The target is a histidine phosphatase family protein from the Terrabacteria group, possibly a single domain of it, and the starting design is a 120-residue nanobody. Every structure and every effect on binding described here comes from computation, not experiment.

Target sequence: MLNLMVMRHGKSDWDAESSDDHSRPLNTRGKQSAERMGVVLRELGLIPELVVSSTALRARSTAELARISGGWDSRLVLDEDLYGASVRETLAVAAHHGGSASRIMLVGHQPTWGMVIAHLTGSHAEMRTATVADIEVHAESWDDVGQSRGALVSLLQARTFMHGTE

Starting nanobody: QVQLQESGGGLVQAGGSLRLSCAASGSTSSILRIGWYRQAPGKEREFVAGIIDFDDLEYADSVKGRFTISRDNDTVYLQMNSLKPEDTAVYYCAAVAFLPGNRYSSEVYWGQGTQVTVSS

Folding the sequences together gives this model.
């Protein structure tokens, strides 16, 4: 059994640089929610062994802030294939990096994150910014994740944990 | 490539409403964000409202509560209520999209603009 976690990057604004979407940064709320979710995942015992993030600045900042704020000892790897990825490409990234890890997290983008959950589990999940989904994949190896099914174990929306942190 | 066609502009009295449409065509699956800018005579083009990161809505402070952006497939709408003379401008649809065959580079695509005139 393997746990595939998917996290959508935190909130950003429109007024980043005009044509350079890849460099568009998190806004203040996006940073706060990433930090909060880092702590939440530690408290719940859901720290991944490996984080693979899209190279987009908003995604890697989310991953970095969560890891630092939560005190995670996870490896962090960037993979450009997660930026604008299909479901198939996303699962291929998991297969490429997963190795011997039993729990990994991918940090990336909608609509793909919702589609990955639907593909693996049949569930509709509202993947708002900074949401983390934990999927139990019924496979023995990450190499098989593309042909496997799973169960949605948790859907953790940042807004649930942001109350009182303003 | 992405092509954007605006419609719905016109003349309206203060307090009135208009609904702008932006029909996107071409490589629409490559669109990363899409929205509206406006430019009044003698002023810089300014952001009005946009859809970013698939489903996040953003509004300029000057239009919050009066304007609503929405999307139905490849058409983006801007519902403009409680219009004021200061809303008079050419409204442009704009999209940021990947360049063909290049997931690392993107460009801004603009419509030709539609005139909105709010009389006092």
């Amino acid at each position: 059994m393997l746990n595939l976690m998917v996290m959508r990057h935190g909130k950003s604004d429109w007024d980043a640089e005009s044509s350079d979407d890849h460099s568009r940064p998190l806004n203040t709320r996006g940073k706060q929610s990433a930090e909060r979710m880092g702590v939440v995942l530690r408290e719940l015992g859901l720290i991944p062994e490996l984080v693979v993030s899209s190279t987009a600045l908003r995604a890697r900042s989310t991953a970095e802030l969560a890891r630092i704020s939560g005190g995670w000892d996870s490896r962090l790897v960037l993979d450009e294939d997660l930026y604008g990825a299909s479901v198939r490409e996303t699962l291929a990234v998991a297969a490429h990096h997963g190795g011997s890890a039993s729990r990994i997290m991918l940090v990336g983008h909608q609509p793909t994150w919702g589609m990955v959950i639907a593909h693996l589990t049949g569930s509709h999940a509202e993947m708002r910014t900074a949401t983390v989904a934990d999927i139990e994949v019924h496979a023995e190896s990450w190499d098989d994740v593309g042909q496997s099914r799973g169960a949605l174990v948790s859907l953790l929306q940042a807004r649930t944990f942001m109350h009182g942190t303003e | 490539q992405v092509q954007l066609q605006e419609s719905g502009g016109g003349l309206v009295q203060a307090g009135g409403s208009l609904r702008l449409s932006c029909a996107a065509s071409g490589s629409t699956s490559s669109i990363l964000r899409i929205g509206w800018y406006r430019q009044a005579p003698g002023k810089e083009r300014e952001f009005v409202a946009g859809i970013i990161d698939f489903d996040d809505l953003e509004y300029a402070d000057s239009v919050k509560g009066r304007f609503t952006i929405s999307r139905d497939n490849d058409t983006v709408y801007l519902q403009m209520n409680s219009l004021k003379p200061e809303d008079t401008a050419v409204y442009y649809c704009a999209a940021v999209a990947f360049l063909p065959g290049n997931r690392y580079s993107s460009e801004v695509y603009w419509g030709q603009g539609t005139q909105v005139t709010v009389s006092s």

Residues are numbered sequentially along each chain, not by an antibody scheme. The nanobody's R33, Y37, F47 and I52 gather around the target's W14. CDR2 reaches toward the target's R8, R24 and R58, while CDR3 lies along its S18, S19, H22 and Y83. Each variant is built on the best design so far, the template, and compared with it.

What happens with F54Y, Y104R and S106T together? In CDR2, F54 rests against the target's Q110 and P111. In CDR3, Y104 lies against the target's H22 and E80, and S106 hydrogen-bonds to the backbone of its S19. The variant ranks better and becomes the template. Y54 and T106 keep the old contacts, while R104 hydrogen-bonds to H22 and forms a salt bridge with E80. That charge pair is a plausible reason, though no mutation is tested alone.

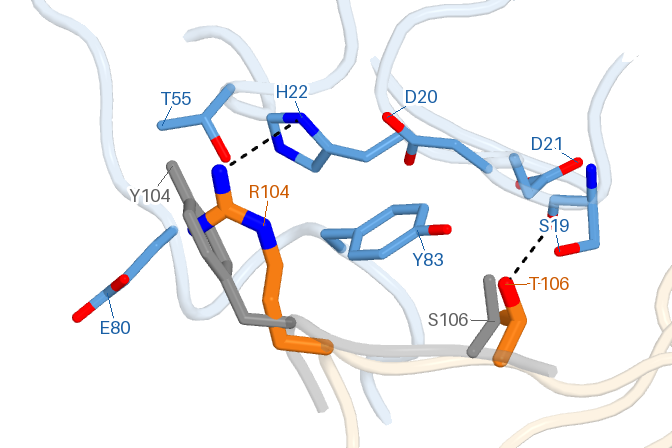
Y104R and S106T near the target's S19, H22 and E80, with old side chains in gray, new ones in orange and target residues in blue. These views use one predicted model apiece and draw its polar contacts as dashes; a bond that most other predictions lack is treated as absent in the text.

How does D53E fare? This CDR2 aspartate forms salt bridges with the target's R24 and R58, hydrogen-bonds to S12 and touches H9. The mutation is predicted to be harmless but no improvement, so D53 stays. The longer glutamate pairs with the target's R8 and R58 and hydrogen-bonds to H9 and H109. This basic pocket seems able to accommodate either acid.

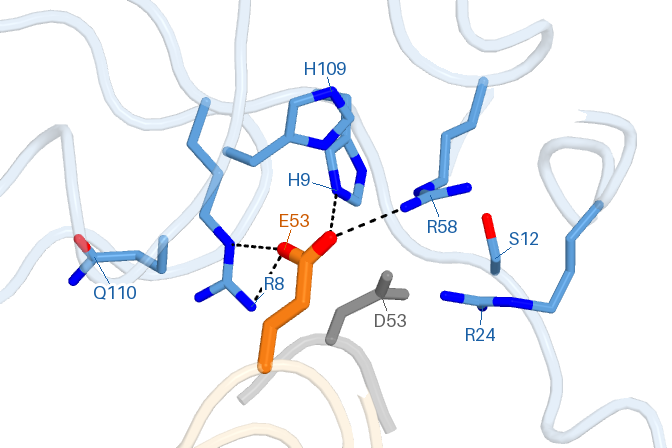
D53E among the target's R8, H9, R24 and R58.

What about G35P, at a CDR1 glycine that only grazes the target's W14? The result is a large predicted loss. Proline makes no lasting contact, and the nanobody's Y37 loses its hold on W14. Proline's ring restricts the backbone and removes a hydrogen-bond donor, which may distort the surface that receives the tryptophan.

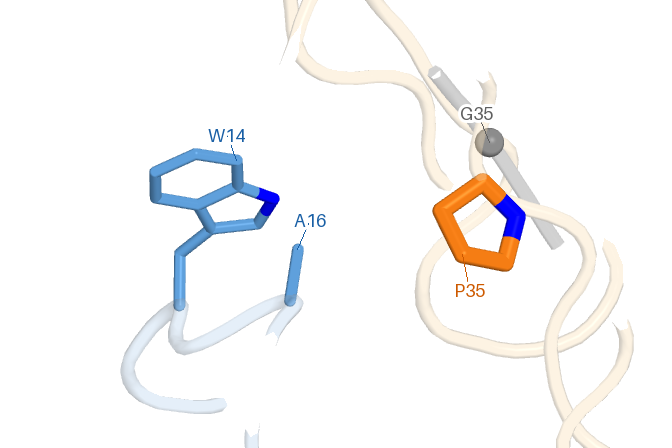
G35P beside the target's W14 and A16.

What do I34N, I51Y and D55I do? I34 in CDR1 and I51 in CDR2 hardly reach the target's W14, whereas D55 in CDR2 forms a salt bridge with its R8. This variant ranks far worse. N34 and Y51 remain marginal, and I55 has no steady partner. The missing acid may matter, but positions 34 and 51 usually face a nanobody's core, so disturbed folding is also possible.

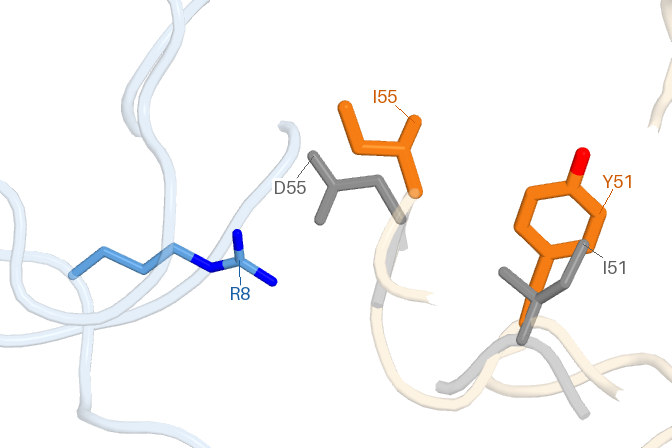
D55I and I51Y, shown with the target's R8.

How does the design respond to L32N, where a CDR1 leucine leans on the target's D21? The mutation is predicted to be helpful and joins the template. Asparagine hydrogen-bonds to D21, and an amide probably suits a carboxylate better than a hydrocarbon does. The interface also shifts elsewhere, with the nanobody's L57 gaining a backbone hydrogen bond to the target's K11.

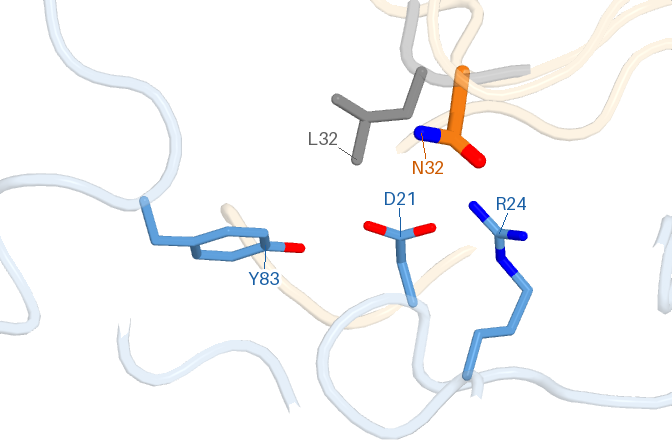
L32N with the target's D21, R24 and Y83.

And N32Y, which replaces that asparagine bonded to the target's D21? It is computed to be strongly unfavorable. Tyrosine touches D21 without a hydrogen bond, and the neighboring R33 on the nanobody loses its salt bridge to the same aspartate. The ring may be too bulky for this polar spot.

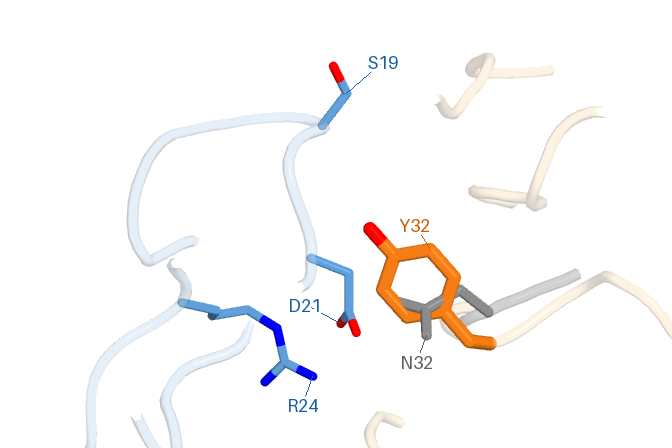
N32Y near the target's S19, D21 and R24.

What comes of G50S, I51A and F98L? The two CDR2 residues skim the target's W14, and F98 in CDR3 now sits against its D21. Together they bring a large predicted loss. S50 and A51 have no steady target contact, and L98 only brushes the target's Y83. Losing the aromatic ring, shrinking a probable core residue or crowding the glycine's space could each contribute.

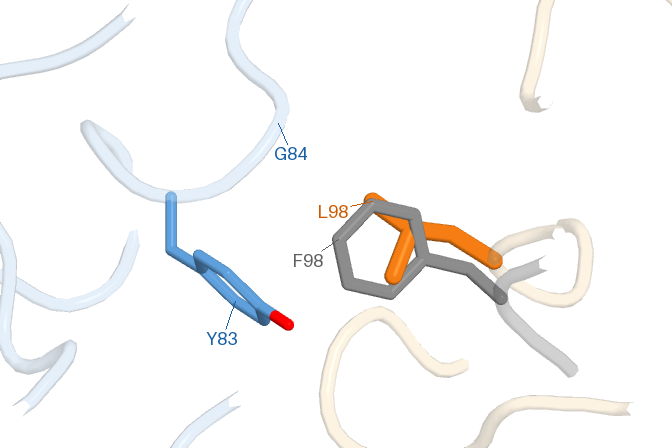
F98L near the target's Y83 and G84, with the old binder laid onto the new pose.

How do N32Y, G35R and Y54L behave as a set? N32 bonds to the target's D21, G35 lies at the edge of W14, and Y54 covers Q110 and P111. The variant ranks far worse, and its placement on the target is too uncertain to read contacts from. N32Y is already a predicted loss alone, so the effects of the other two remain unknown.

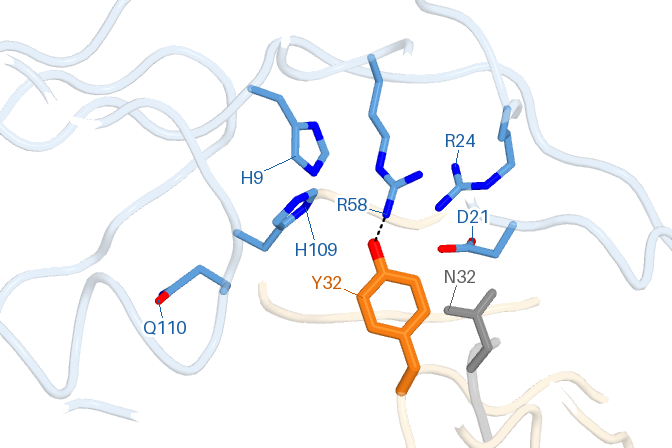
N32Y with the target's D21, R24 and R58.

What is the effect of R33A with the reversions Y54F and T106S? R33 in CDR1 lies against the target's W14, bonds to the D15 backbone and pairs with D21. Y54 meets the target's Q110 and P111, and T106 bonds to its S19 backbone. The combination is predicted to be harmful. F54 keeps its contacts, but A33 retains only W14 and S106 loses the S19 bonds. The thinner polar network is a likely cause.

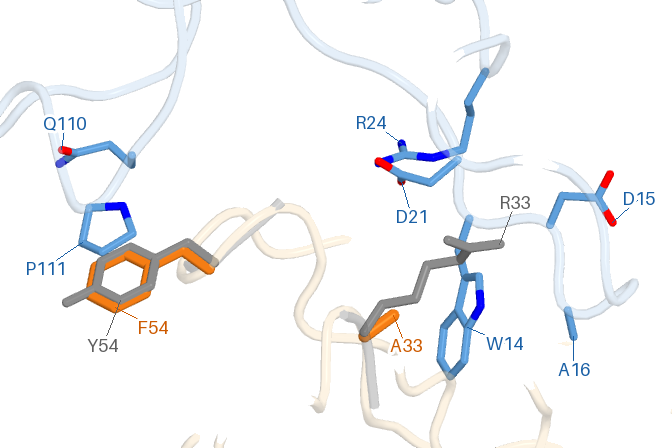
R33A and Y54F with the target's W14, D15, D21, Q110 and P111.

Where do G35D, D56F and R104E lead? G35 borders the target's W14, D56 in CDR2 forms a salt bridge with its K11, and R104 touches its H22 and shares a backbone hydrogen bond with D21. This is computed to be highly unfavorable, and no reliable binding pose emerges. Possible reasons include losing the K11 pairing, placing an acid near the target's acidic D20 and E80, and crowding W14.

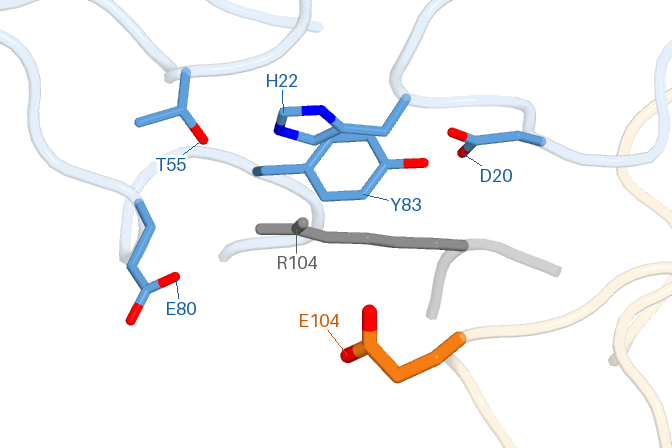
R104E near the target's D20, H22 and E80, with the variant laid onto the earlier design's pose.

What about N32K, I51L and F98Y? N32 and F98 both contact the target's D21, while I51 is barely within reach of W14. The predicted loss is large. K32 touches D21 without forming a salt bridge and comes close to the target's positively charged R58. Y98 moves to the target's Y83 and G84, bonding to the G84 backbone. Repulsion at the lysine may contribute, but it is not isolated.

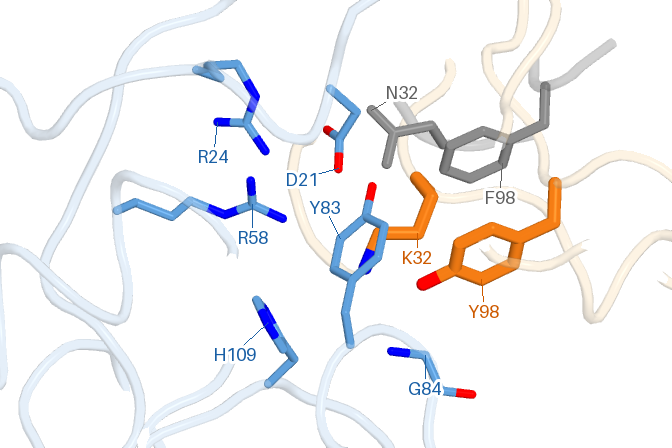
N32K and F98Y with the target's D21, R58, Y83 and G84.

How do E58A, R104G and T106S fare? The nanobody's E58, in CDR2, hydrogen-bonds to the target's W14 backbone, although it sits near the like-charged D13. R104 engages the target's D21 and H22, and T106 its S19. The variant ranks far below the template. S106 still bonds to S19, but A58 and G104 make only glancing contact. Stripping those two side chains probably costs more than relieving the repulsion gains.

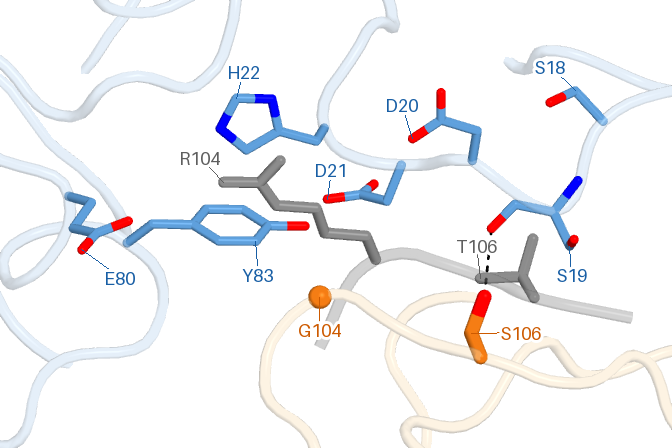
R104G and T106S near the target's S19, D21, H22 and Y83.

What follows from Y54F, P100R and R104L? Y54 rests on the target's Q110 and P111, P100 in CDR3 has no regular partner, and R104 meets the target's D21 and H22. The outcome is a predicted loss. F54 keeps the same neighbors, R100 finds none, and L104 lies against the target's H22 and Y83 without the backbone bond to D21. Leucine may suit this acidic area less well, or the loop may miss its rigid proline.

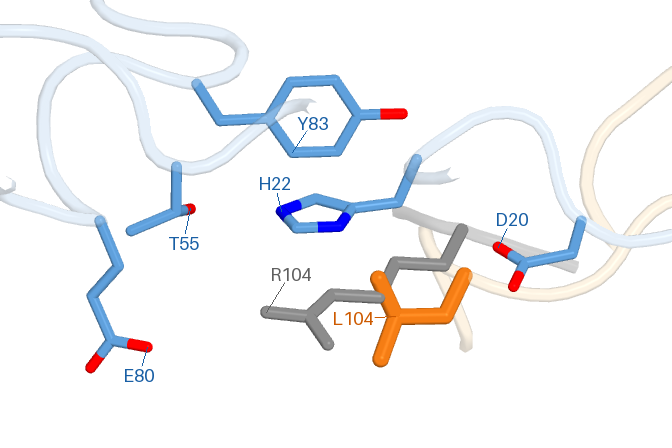
R104L among the target's D20, H22, E80 and Y83.

What do V96I, S105K and V108Q do in CDR3? Both valines touch the target's A16, and S105 grazes its S19. They give a predicted gain, and all three enter the template. I96 reaches the target's W14 as well as A16, K105 forms a salt bridge with D20, and Q108 makes little contact. Fuller cover of the tryptophan and the new charge pair may both help, even though N32 loses its hydrogen bond to the target's D21.

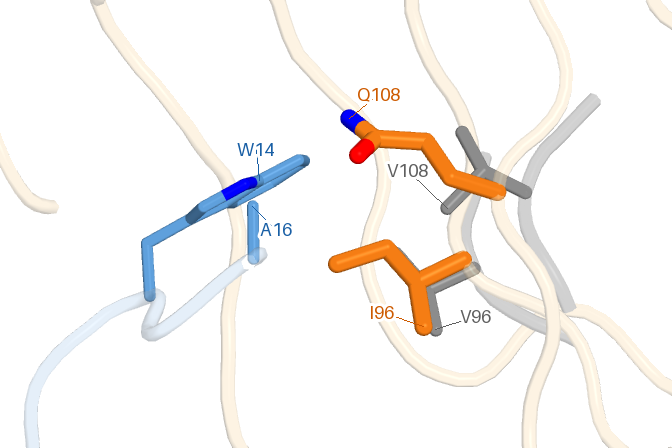
V96I and V108Q beside the target's W14 and A16.

How does the template take I34L, D53N and E58Q? I34 is marginal to the target's W14, D53 pairs with the target's R24 and R58, and E58 bonds to the W14 backbone. The set is predicted to be very harmful. L34 stays marginal and Q58 bonds to the target's S12 backbone instead. N53 has no salt bridges, and the nanobody's Y54 leaves Q110 and P111. Removing the charge at 53 is the leading suspect, though not the only one.

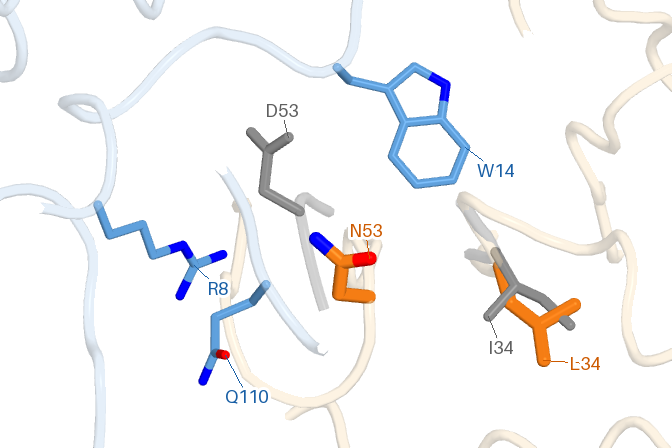
D53N and I34L with the target's R8, W14 and Q110, the old binder laid onto the new pose.

What happens with G50F, I52L and D55E, all in CDR2? G50 skims the target's W14, I52 presses against D13 and W14, and D55 pairs with R8. This variant ranks far worse and has no trustworthy modelled position on the target. Contacts therefore cannot explain the result, though a phenylalanine in place of glycine could take up room that W14 needs.

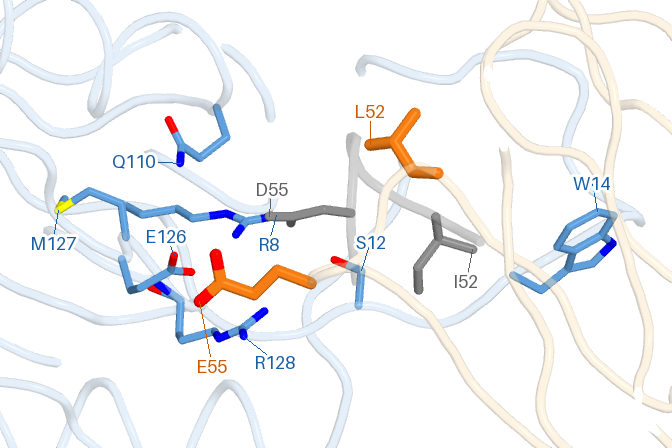
D55E and I52L near the target's R8, S12 and W14, with the variant laid onto the earlier design's pose.

What does D53Y do alone, at the aspartate paired with the target's R24 and R58? It is computed to be strongly unfavorable. Tyrosine contacts only the target's P111, and the salt bridges disappear. Since glutamate is tolerated here and the variant carrying asparagine is not, the pocket appears to need a negative charge.

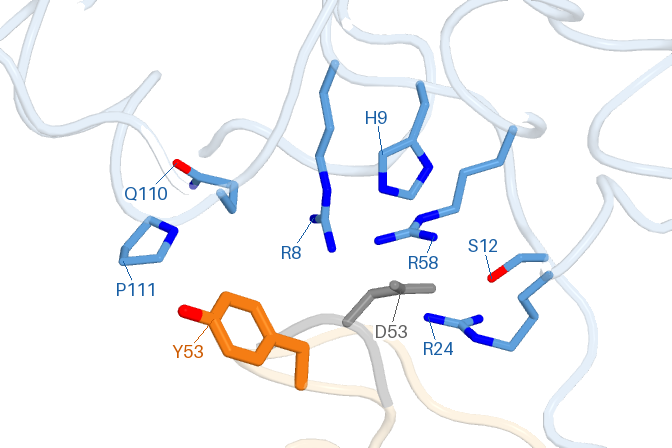
D53Y with the target's R8, R24, R58 and P111.

And I34T, at an isoleucine that scarcely meets the target's W14? It ranks about the same, and the template is unchanged. Threonine is just as peripheral, although the nanobody's T106 loses a hydrogen bond to the target's S19 backbone. Threonine's branched shape may preserve enough of isoleucine's structural role.

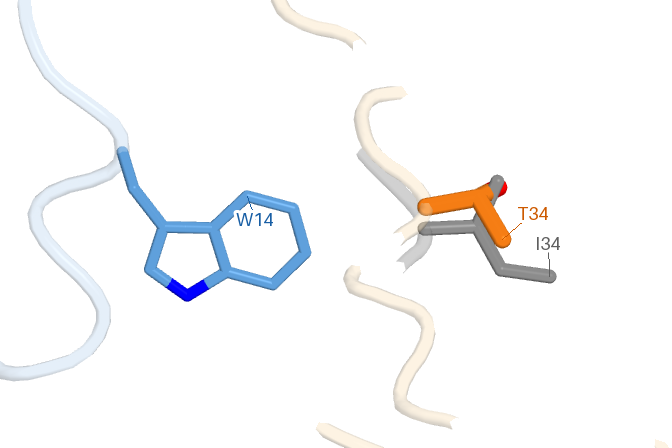
I34T beside the target's W14.

The best design overall carries L32N, F54Y, V96I, Y104R, S105K, S106T and V108Q. It ranks far better than the start, and its interface is predicted with confidence.

Final nanobody: QVQLQESGGGLVQAGGSLRLSCAASGSTSSINRIGWYRQAPGKEREFVAGIIDYDDLEYADSVKGRFTISRDNDTVYLQMNSLKPEDTAVYYCAAIAFLPGNRRKTEQYWGQGTQVTVSS

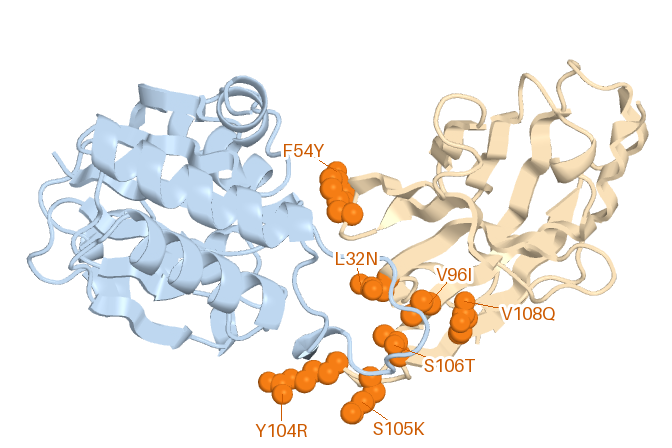
The final complex, with the target in pale blue, the nanobody in pale orange and side chains that differ from the start as orange spheres.

The predictions favor a binder that encloses the target's W14 with R33, Y37, F47, I52 and I96, keeping glycine at 35 and probably at 50. They favor acids in CDR2, most clearly at 53, facing the target's R24 and R58. With less direct evidence, they also favor D55 and D56 opposite the target's R8 and K11, E58 at the W14 backbone, and an aromatic at 54 against Q110 and P111.

Along the target's S19 to H22 stretch, the preferred designs have a small polar residue at 32, arginine at 33, phenylalanine at 98, basic side chains at 104 and 105, and threonine at 106. The clearest things to avoid are proline at 35 and tyrosine at 32 or 53, each a large predicted loss by itself. Removing the charged side chains at 33 or 104 also looks risky, though that evidence comes only from combined mutations.